# Editing a minibinder against adenylate kinase

A site built from β-strands poses two chemical problems at once. Backbone amides and carbonyls need hydrogen-bond partners when water is displaced, while the nonpolar side chains around them need a complementary surface. This site, on adenylate kinase from Ereboglobus, adds flanking helices and loops that carry charged groups. Every structure here is computed, and every verdict on binding comes from a prediction of the interface, not a measurement.

Target sequence: MLQLSSLNQEHVSPTGLIRQEISRHTPLGQKAEAAARRGQSPSGETVTAIMRRWFWARKPDAGFALTGFPATLLQAKVFDEWLDARGESLDGVIDAADANDTASRHVVNHYRAHGLLLDDEALAPVLAK

Starting binder: LNYVLIKLPAGASPGGRPTREEIIEFFLNMSDKIFRDVAIDEEIEAELLGEASAEELEEELNN

Modelled complex:
Amino acid sequence: MLQLSSLNQEHVSPTGLIRQEISRHTPLGQKAEAAARRGQSPSGETVTAIMRRWFWARKPDAGFALTGFPATLLQAKVFDEWLDARGESLDGVIDAADANDTASRHVVNHYRAHGLLLDDEALAPVLAK
Amino acid sequence: LNYVLIKLPAGASPGGRPTREEIIEFFLNMSDKIFRDVAIDEEIEAELLGEASAEELEEELNN
Repeated sequence: MLQLSSLNQEHVSPTGLIRQEISRHTPLGQKAEAAARRGQSPSGETVTAIMRRWFWARKPDAGFALTGFPATLLQAKVFDEWLDARGESLDGVIDAADANDTASRHVVNHYRAHGLLLDDEALAPVLAK
Repeated sequence: LNYVLIKLPAGASPGGRPTREEIIEFFLNMSDKIFRDVAIDEEIEAELLGEASAEELEEELNN
């Protein structure tokens, strides 16, 4: 019975958080901006640090839908550690089935092995977009 | 979009632990926003990698 409030749930992505870090002139934002100046994506370490800042700053009762992270099995295991440290767990993972790279397949397999993947006929029309 | 990690807000599930159906409903309710945000993210990423490089070179020359 929760109202649709941006304060109690959010869509989160590394790109969105990086823009916030840049706008706030943080050291992490400066690292990401410097990489972009060289035509490069931010390093995995920079992305992980930005995600860690968000994760530990988020309100404990807020929900989220997270895209773009984790991008690798290592990042997925790090995220598991953050959740464990706060006594939390993910509720589920929706496999959009667009991933064709090895790192993304490893992440999906990781969540499948933990029983987190959801598959339901209601998802097909939305995921086909 | 490869996959979406879901965590419901506290109190979203009357039974305490979210059911499969509640998790799917949460995603479906957010899906239009998620896809729109992802499309915007992809556009921003493409522009930043291309345009930021050109703009930063100009700034370095001016500094």

The 63-residue binder has a short strand, Y3 to K7, that makes backbone hydrogen bonds to two target segments: F64 and L66 in one, and D91, G92 and I94 in the other. A loop leads into a long helix that lies across the target. Each variant is made from and compared with the current lead, the best design so far, which at first is the starting binder.

## Variant 1: S53->Q

S53->Q is predicted to be harmless, and the current lead stays. Position 53 lies far along the binder helix, where neither serine nor the longer glutamine holds a steady contact with the target. Binder L49 loses its contact with target Q40 at no apparent cost.

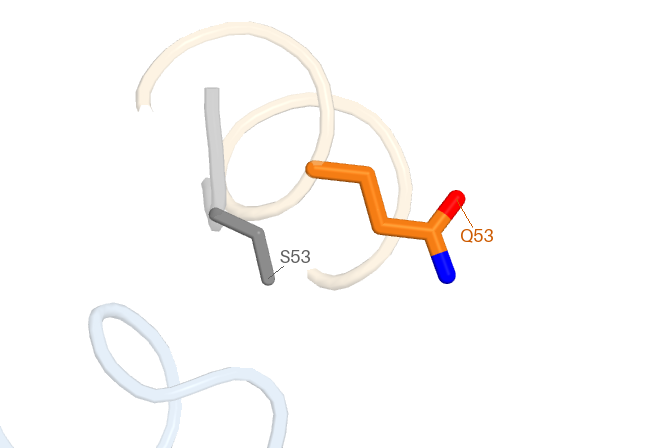
S53->Q, with the old binder laid onto the new pose, the old side chain gray and the new one orange; target residues, blue in close-ups, are too distant to appear here. The close-ups each come from a single predicted structure, whose polar contacts are dashed; the discussion ignores those that don't recur across predictions.

## Variant 2: L5->M + I23->W

L5->M + I23->W is predicted to weaken binding and is discarded. On the binder strand, L5 sits among target L66, P70, F79, L90, V93 and Y111. Methionine keeps the backbone bond to L66 and most of this packing, but misses F79. On the helix, replacing I23 with tryptophan trades target D91 for I94 while keeping L118.

Nearby, binder R20 loses its hydrogen bond to target D119, and binder F27 loses target V126. The bulky indole may disturb how the helix sits, although the two edits cannot be separated.

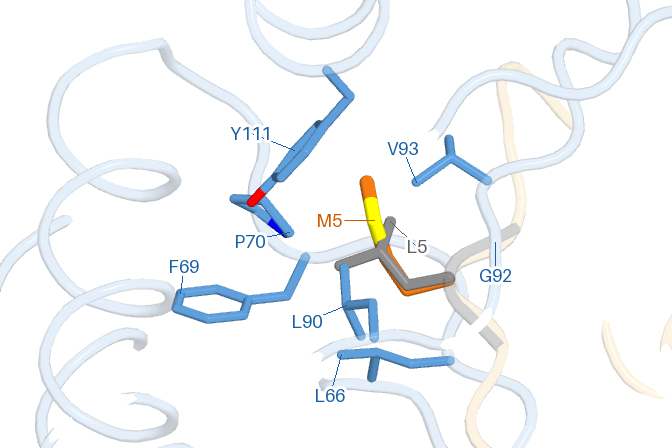
L5->M among target L66, F69, P70, L90, V93 and Y111.

## Variant 3: I6->D

Predicted binding is about the same with I6->D, so the current lead keeps isoleucine. Aspartate gives up this strand position's packing against target A65 and G92 but preserves the backbone hydrogen bonds to D91 and G92. Those bonds need no particular side chain, which may explain why so sharp a chemical change is tolerated.

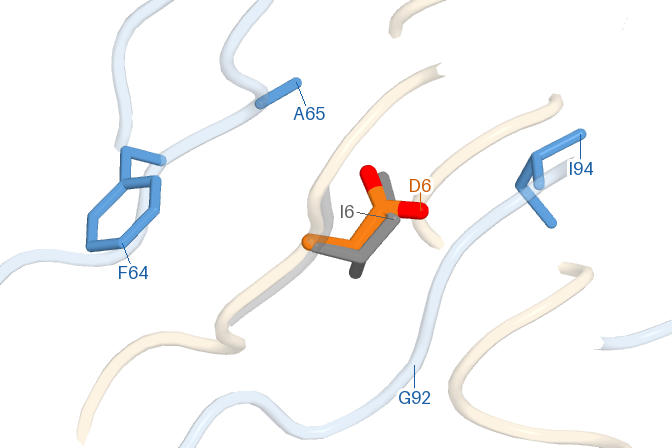
I6->D beside target F64, A65, G92 and I94.

## Variant 4: D37->N

D37->N is predicted neither to stabilize nor to destabilize the complex, and it is not kept. Both aspartate and asparagine reach from the binder helix to lie against target H11 and hydrogen-bond to it. A neutral amide can still accept a hydrogen bond, so the negative charge appears dispensable.

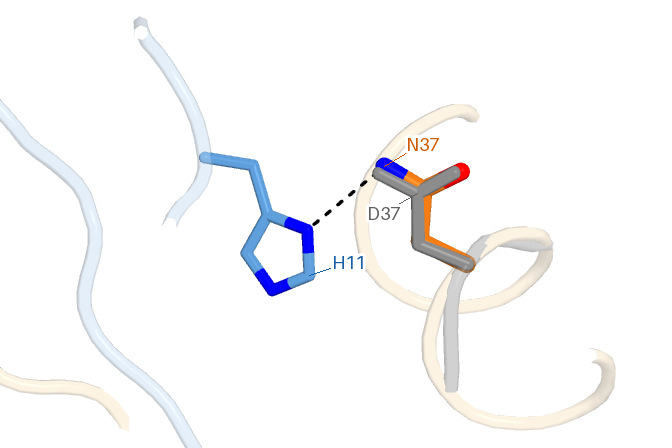
D37->N next to target H11.

## Variant 5: F35->M + D37->N

By the model, F35->M + D37->N is about as likely to bind as the current lead, which stays. On the binder helix, F35 rests against target V126 and L127, whereas methionine only grazes them and K129. Binder L28 also loses V126, while N37 again holds target H11. Close packing by this particular aromatic ring seems optional.

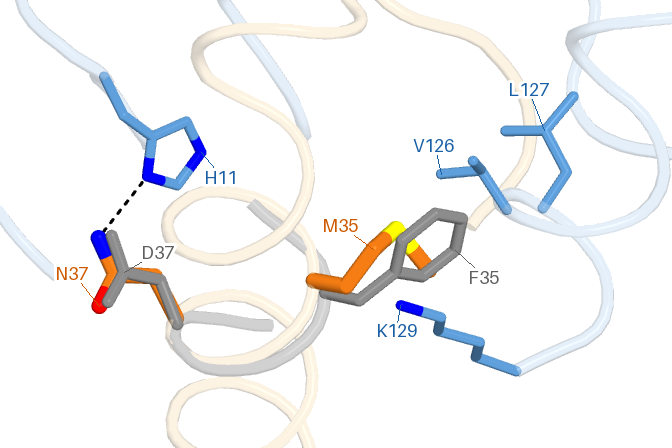
F35->M + D37->N with target H11, V126, L127 and K129.

## Variant 6: S31->A

S31->A leaves predicted binding essentially unchanged and is not carried forward. Serine and alanine both just brush target V126. Alanine generally suits a helix better, but removing the hydroxyl creates no new contact here.

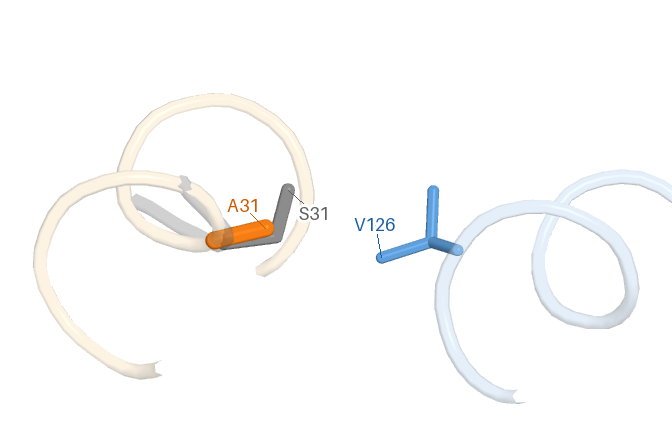
S31->A near target V126.

## Variant 7: R20->H

The model treats R20->H as harmless, and the current lead keeps arginine. Early in the binder helix, R20 forms a salt bridge with target D120 and a hydrogen bond to the backbone of D119. Histidine instead hydrogen-bonds to D120 and lies against it and target L118, which binder I24 now also reaches. One set of interactions plausibly compensates for the other.

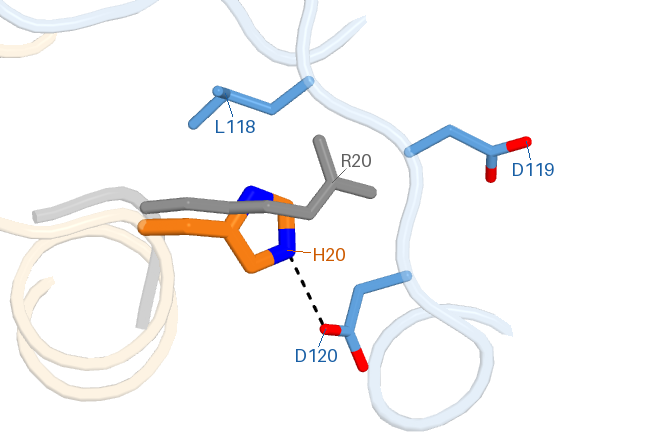
R20->H with target L118, D119 and D120.

## Variant 8: N2->I

N2->I is predicted to be neutral and is set aside. In the loop before the binder strand, N2 hydrogen-bonds to target S104 and touches A99. Isoleucine loses both interactions, but keeps the backbone bond to target A96 and adds backbone pairing and packing with A97. Packing elsewhere shifts in both directions, so this looks like another even trade.

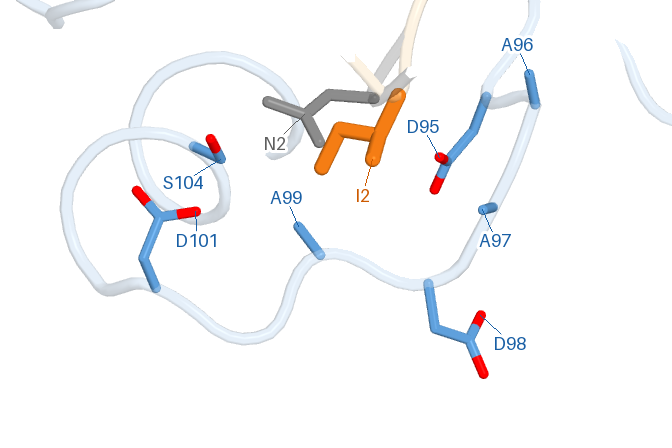
N2->I alongside target D95 through A99, D101 and S104.

## Variant 9: I24->H

With I24->H, the complex is predicted to be about as stable as before, and the current lead stands. This helix position moves from touching target D120 to touching L123. Binder R20 meanwhile loses both its salt bridge to target D120 and its bond to D119, further suggesting that these polar links are not essential.

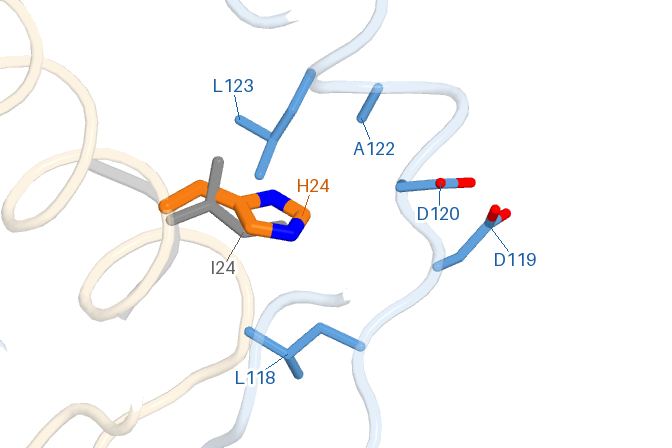
I24->H near target L118, D119, D120, A122 and L123.

## Variant 10: L5->E + D41->E

L5->E + D41->E is predicted to be harmless, though neither edit is adopted. On the strand, glutamate loses leucine's contacts with target P70, F79 and V93, but keeps L66, L90 and Y111, retains the backbone bond and gains a hydrogen bond to Y111. On the helix, E41 reproduces the bond to target S13 and the contact with T15.

A carboxylate in nonpolar surroundings is usually costly, and the tyrosine bond may offset that cost. Since target F79 is lost here too, its loss alone is a poor explanation for variant 2.

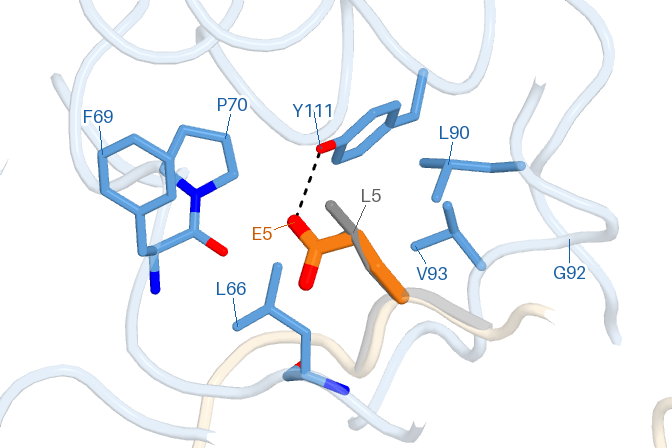
L5->E among target L66, F69, P70, L90, V93 and Y111.

## Variant 11: M30->Y + E56->L

M30->Y + E56->L neither strengthens nor weakens predicted binding, so both helix edits are dropped. Tyrosine keeps methionine's contacts with target E10, H11 and A65, adds Q9 and hydrogen-bonds to the H11 backbone. Position 56 has no steady partner before or after. Losses elsewhere, including binder F26 against target F64, may cancel the gains.

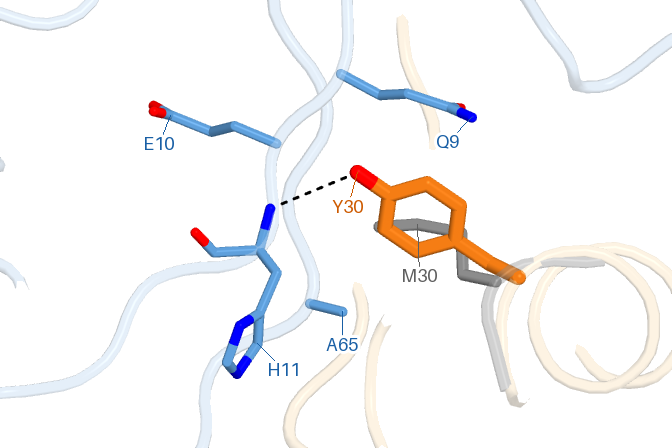
M30->Y with target Q9, E10, H11 and A65.

## Variant 12: I6->L + I40->R

I6->L + I40->R is predicted to stabilize the complex, and this variant becomes the current lead. Leucine preserves the strand's backbone bonds to target D91 and G92 and its contact with A65, but packs against I94 in place of G92. Binder L8 also gains packing with target D91. Leucine branches farther from the backbone than isoleucine, which may suit this nonpolar patch.

On the helix, I40 has no steady contact, and arginine puts a positive charge near target R19, which would normally be repulsive. The contacts make leucine the easier edit to rationalize, but no variant isolates either one.

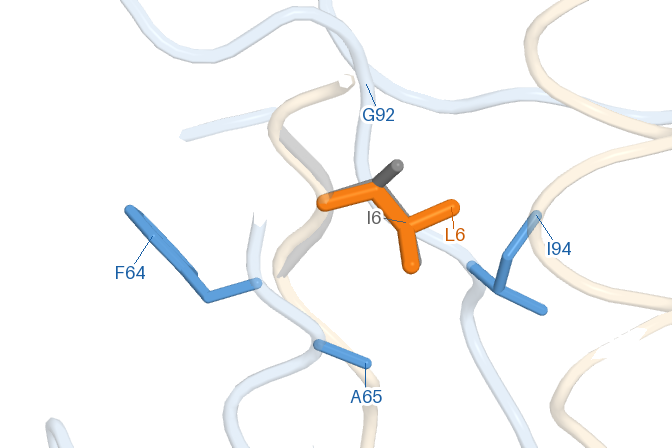
I6->L beside target F64, A65, G92 and I94.

## Variant 13: M30->Y

On its own, M30->Y is predicted to be neutral, and the current lead retains methionine. In this background, binder M30 already touches target Q9, E10, H11 and A65. Tyrosine again adds a bond to the H11 backbone, and binder F26 again loses target F64. An extra hydrogen bond need not pay off if neighboring packing suffers.

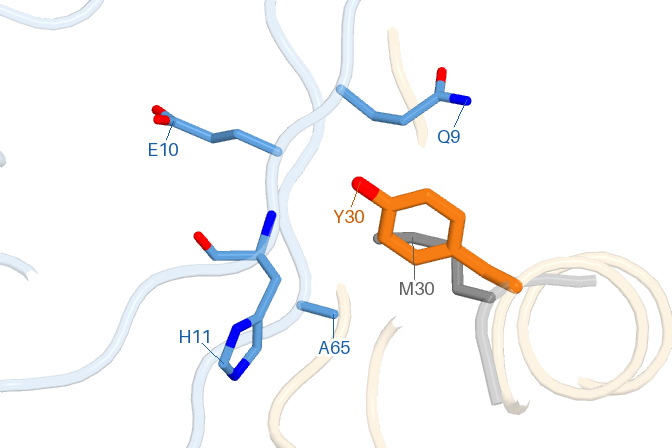
M30->Y against target Q9, E10, H11 and A65.

## Variant 14: N29->Q

N29->Q is predicted to strengthen binding and joins L6 and R40 in the current lead. Asparagine at this helix position has no steady target contact. Glutamine, one methylene longer, hydrogen-bonds to the backbone of target L2 and rests against L4.

Binder P9 also gains target L4, and binder E22 gains target L2. The added reach probably lets the same amide chemistry help hold the target's N-terminal segment against the binder.

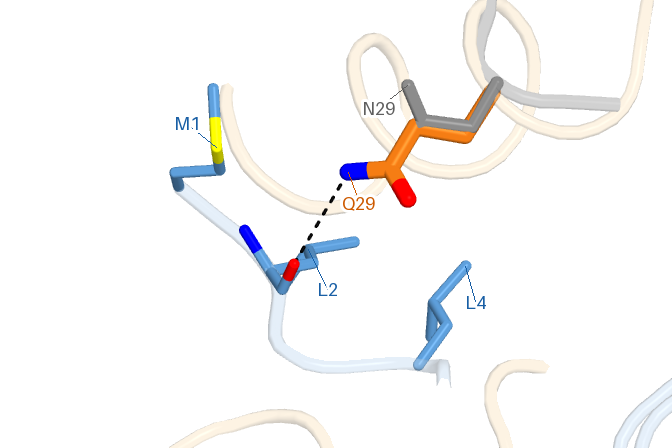
N29->Q with target M1, L2 and L4.

## Variant 15: L6->N + L28->K

The model finds L6->N + L28->K less likely to bind, and the current lead is unchanged. Asparagine loses the packing against target A65 and I94, along with the backbone bonds to D91 and G92. It bonds to target Q9 and F64 instead, and touches F64 and L90. On the helix, lysine keeps leucine's contact with target V126.

Polarity at position 6 is an insufficient explanation, because aspartate is tolerated in the starting binder. Aspartate preserves the backbone pairing, however, so the altered pairing is a plausible cause. A contribution from K28 cannot be excluded.

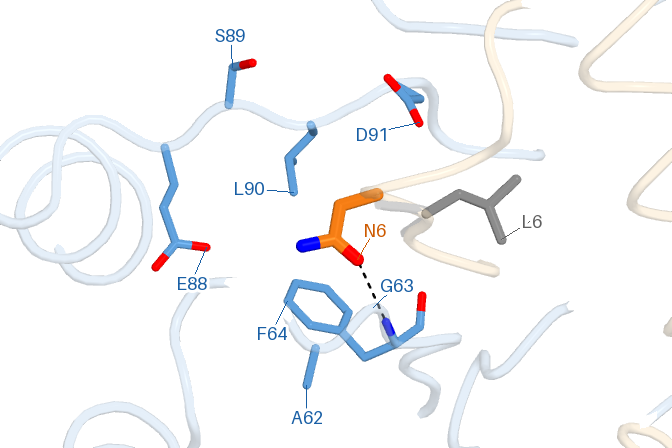
L6->N near target A62, G63, F64 and E88 through D91.

## Variant 16: A12->E + E22->Q

A12->E + E22->Q is predicted to be harmful and is not kept. In the binder loop, A12 lightly brushes target L2, L4 and L7, while E22 on the helix rests against target L2. Neither replacement holds a steady contact. Binder P9 also loses target L4 and L7, and binder E25 loses target L2.

The target's N-terminal segment appears to loosen. A new charge beside its leucines could be responsible, as could the change at position 22.

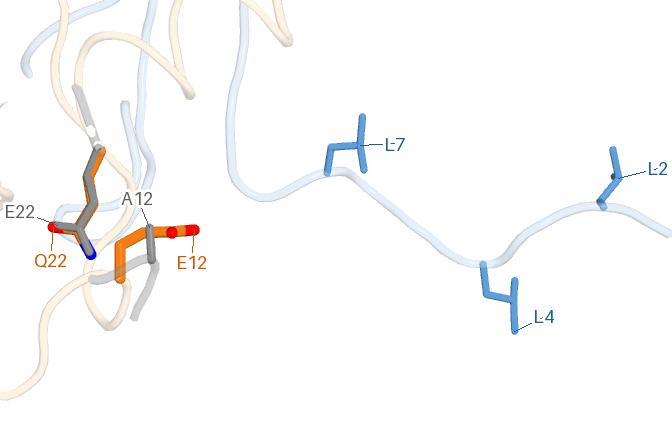
A12->E + E22->Q with target L2, L4 and L7.

## The final design: I6->L + N29->Q + I40->R

The best design overall is variant 14, which by the model is far more likely to bind than the starting binder.

Final sequence: LNYVLLKLPAGASPGGRPTREEIIEFFLQMSDKIFRDVARDEEIEAELLGEASAEELEEELNN

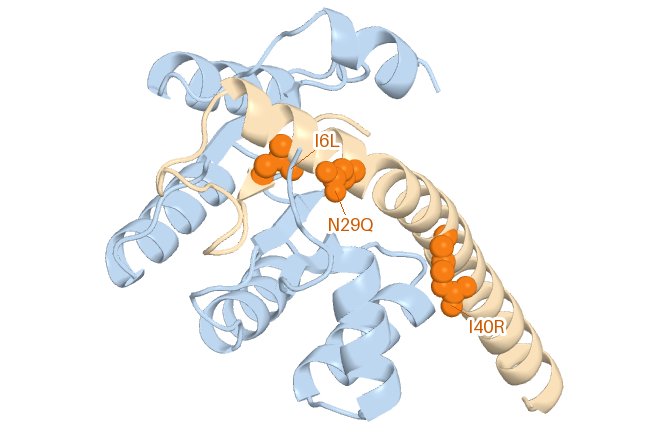
The whole final complex, with the target pale blue, the binder pale orange and the side chains that differ from the start shown as orange spheres.

## What this target wants from a binder

The predictions favor a strand that pairs its backbone with both target segments, around F64 to L66 and D91 to I94. Mostly nonpolar side chains accompany that pairing: binder Y3 against target V107 and V108, L5 in the pocket containing target L66 and Y111, and L6 against target A65 and I94. Positions 5 and 6 tolerate acidic residues in variants where the backbone bonds survive.

Along the helix, the favored design sets aromatic F26 against target F64, and F27 against target I94, L123, V126 and L127, though neither is tested by an edit. Hydrogen-bonding side chains at binder positions 37 and 41 suit target H11 and S13, while positions 20, 24, 30, 31 and 35 accept the alternatives tried. The clearest single predicted gain is glutamine at position 29, which reaches the target's N-terminal backbone. L6 and R40 are supported only as a pair.

The predictions disfavor variants that rearrange the strand pairing, loosen contact with the target's N-terminal leucines, or combine tryptophan at position 23 with methionine at position 5. Each warning comes from a paired edit, so it applies most securely to that combination.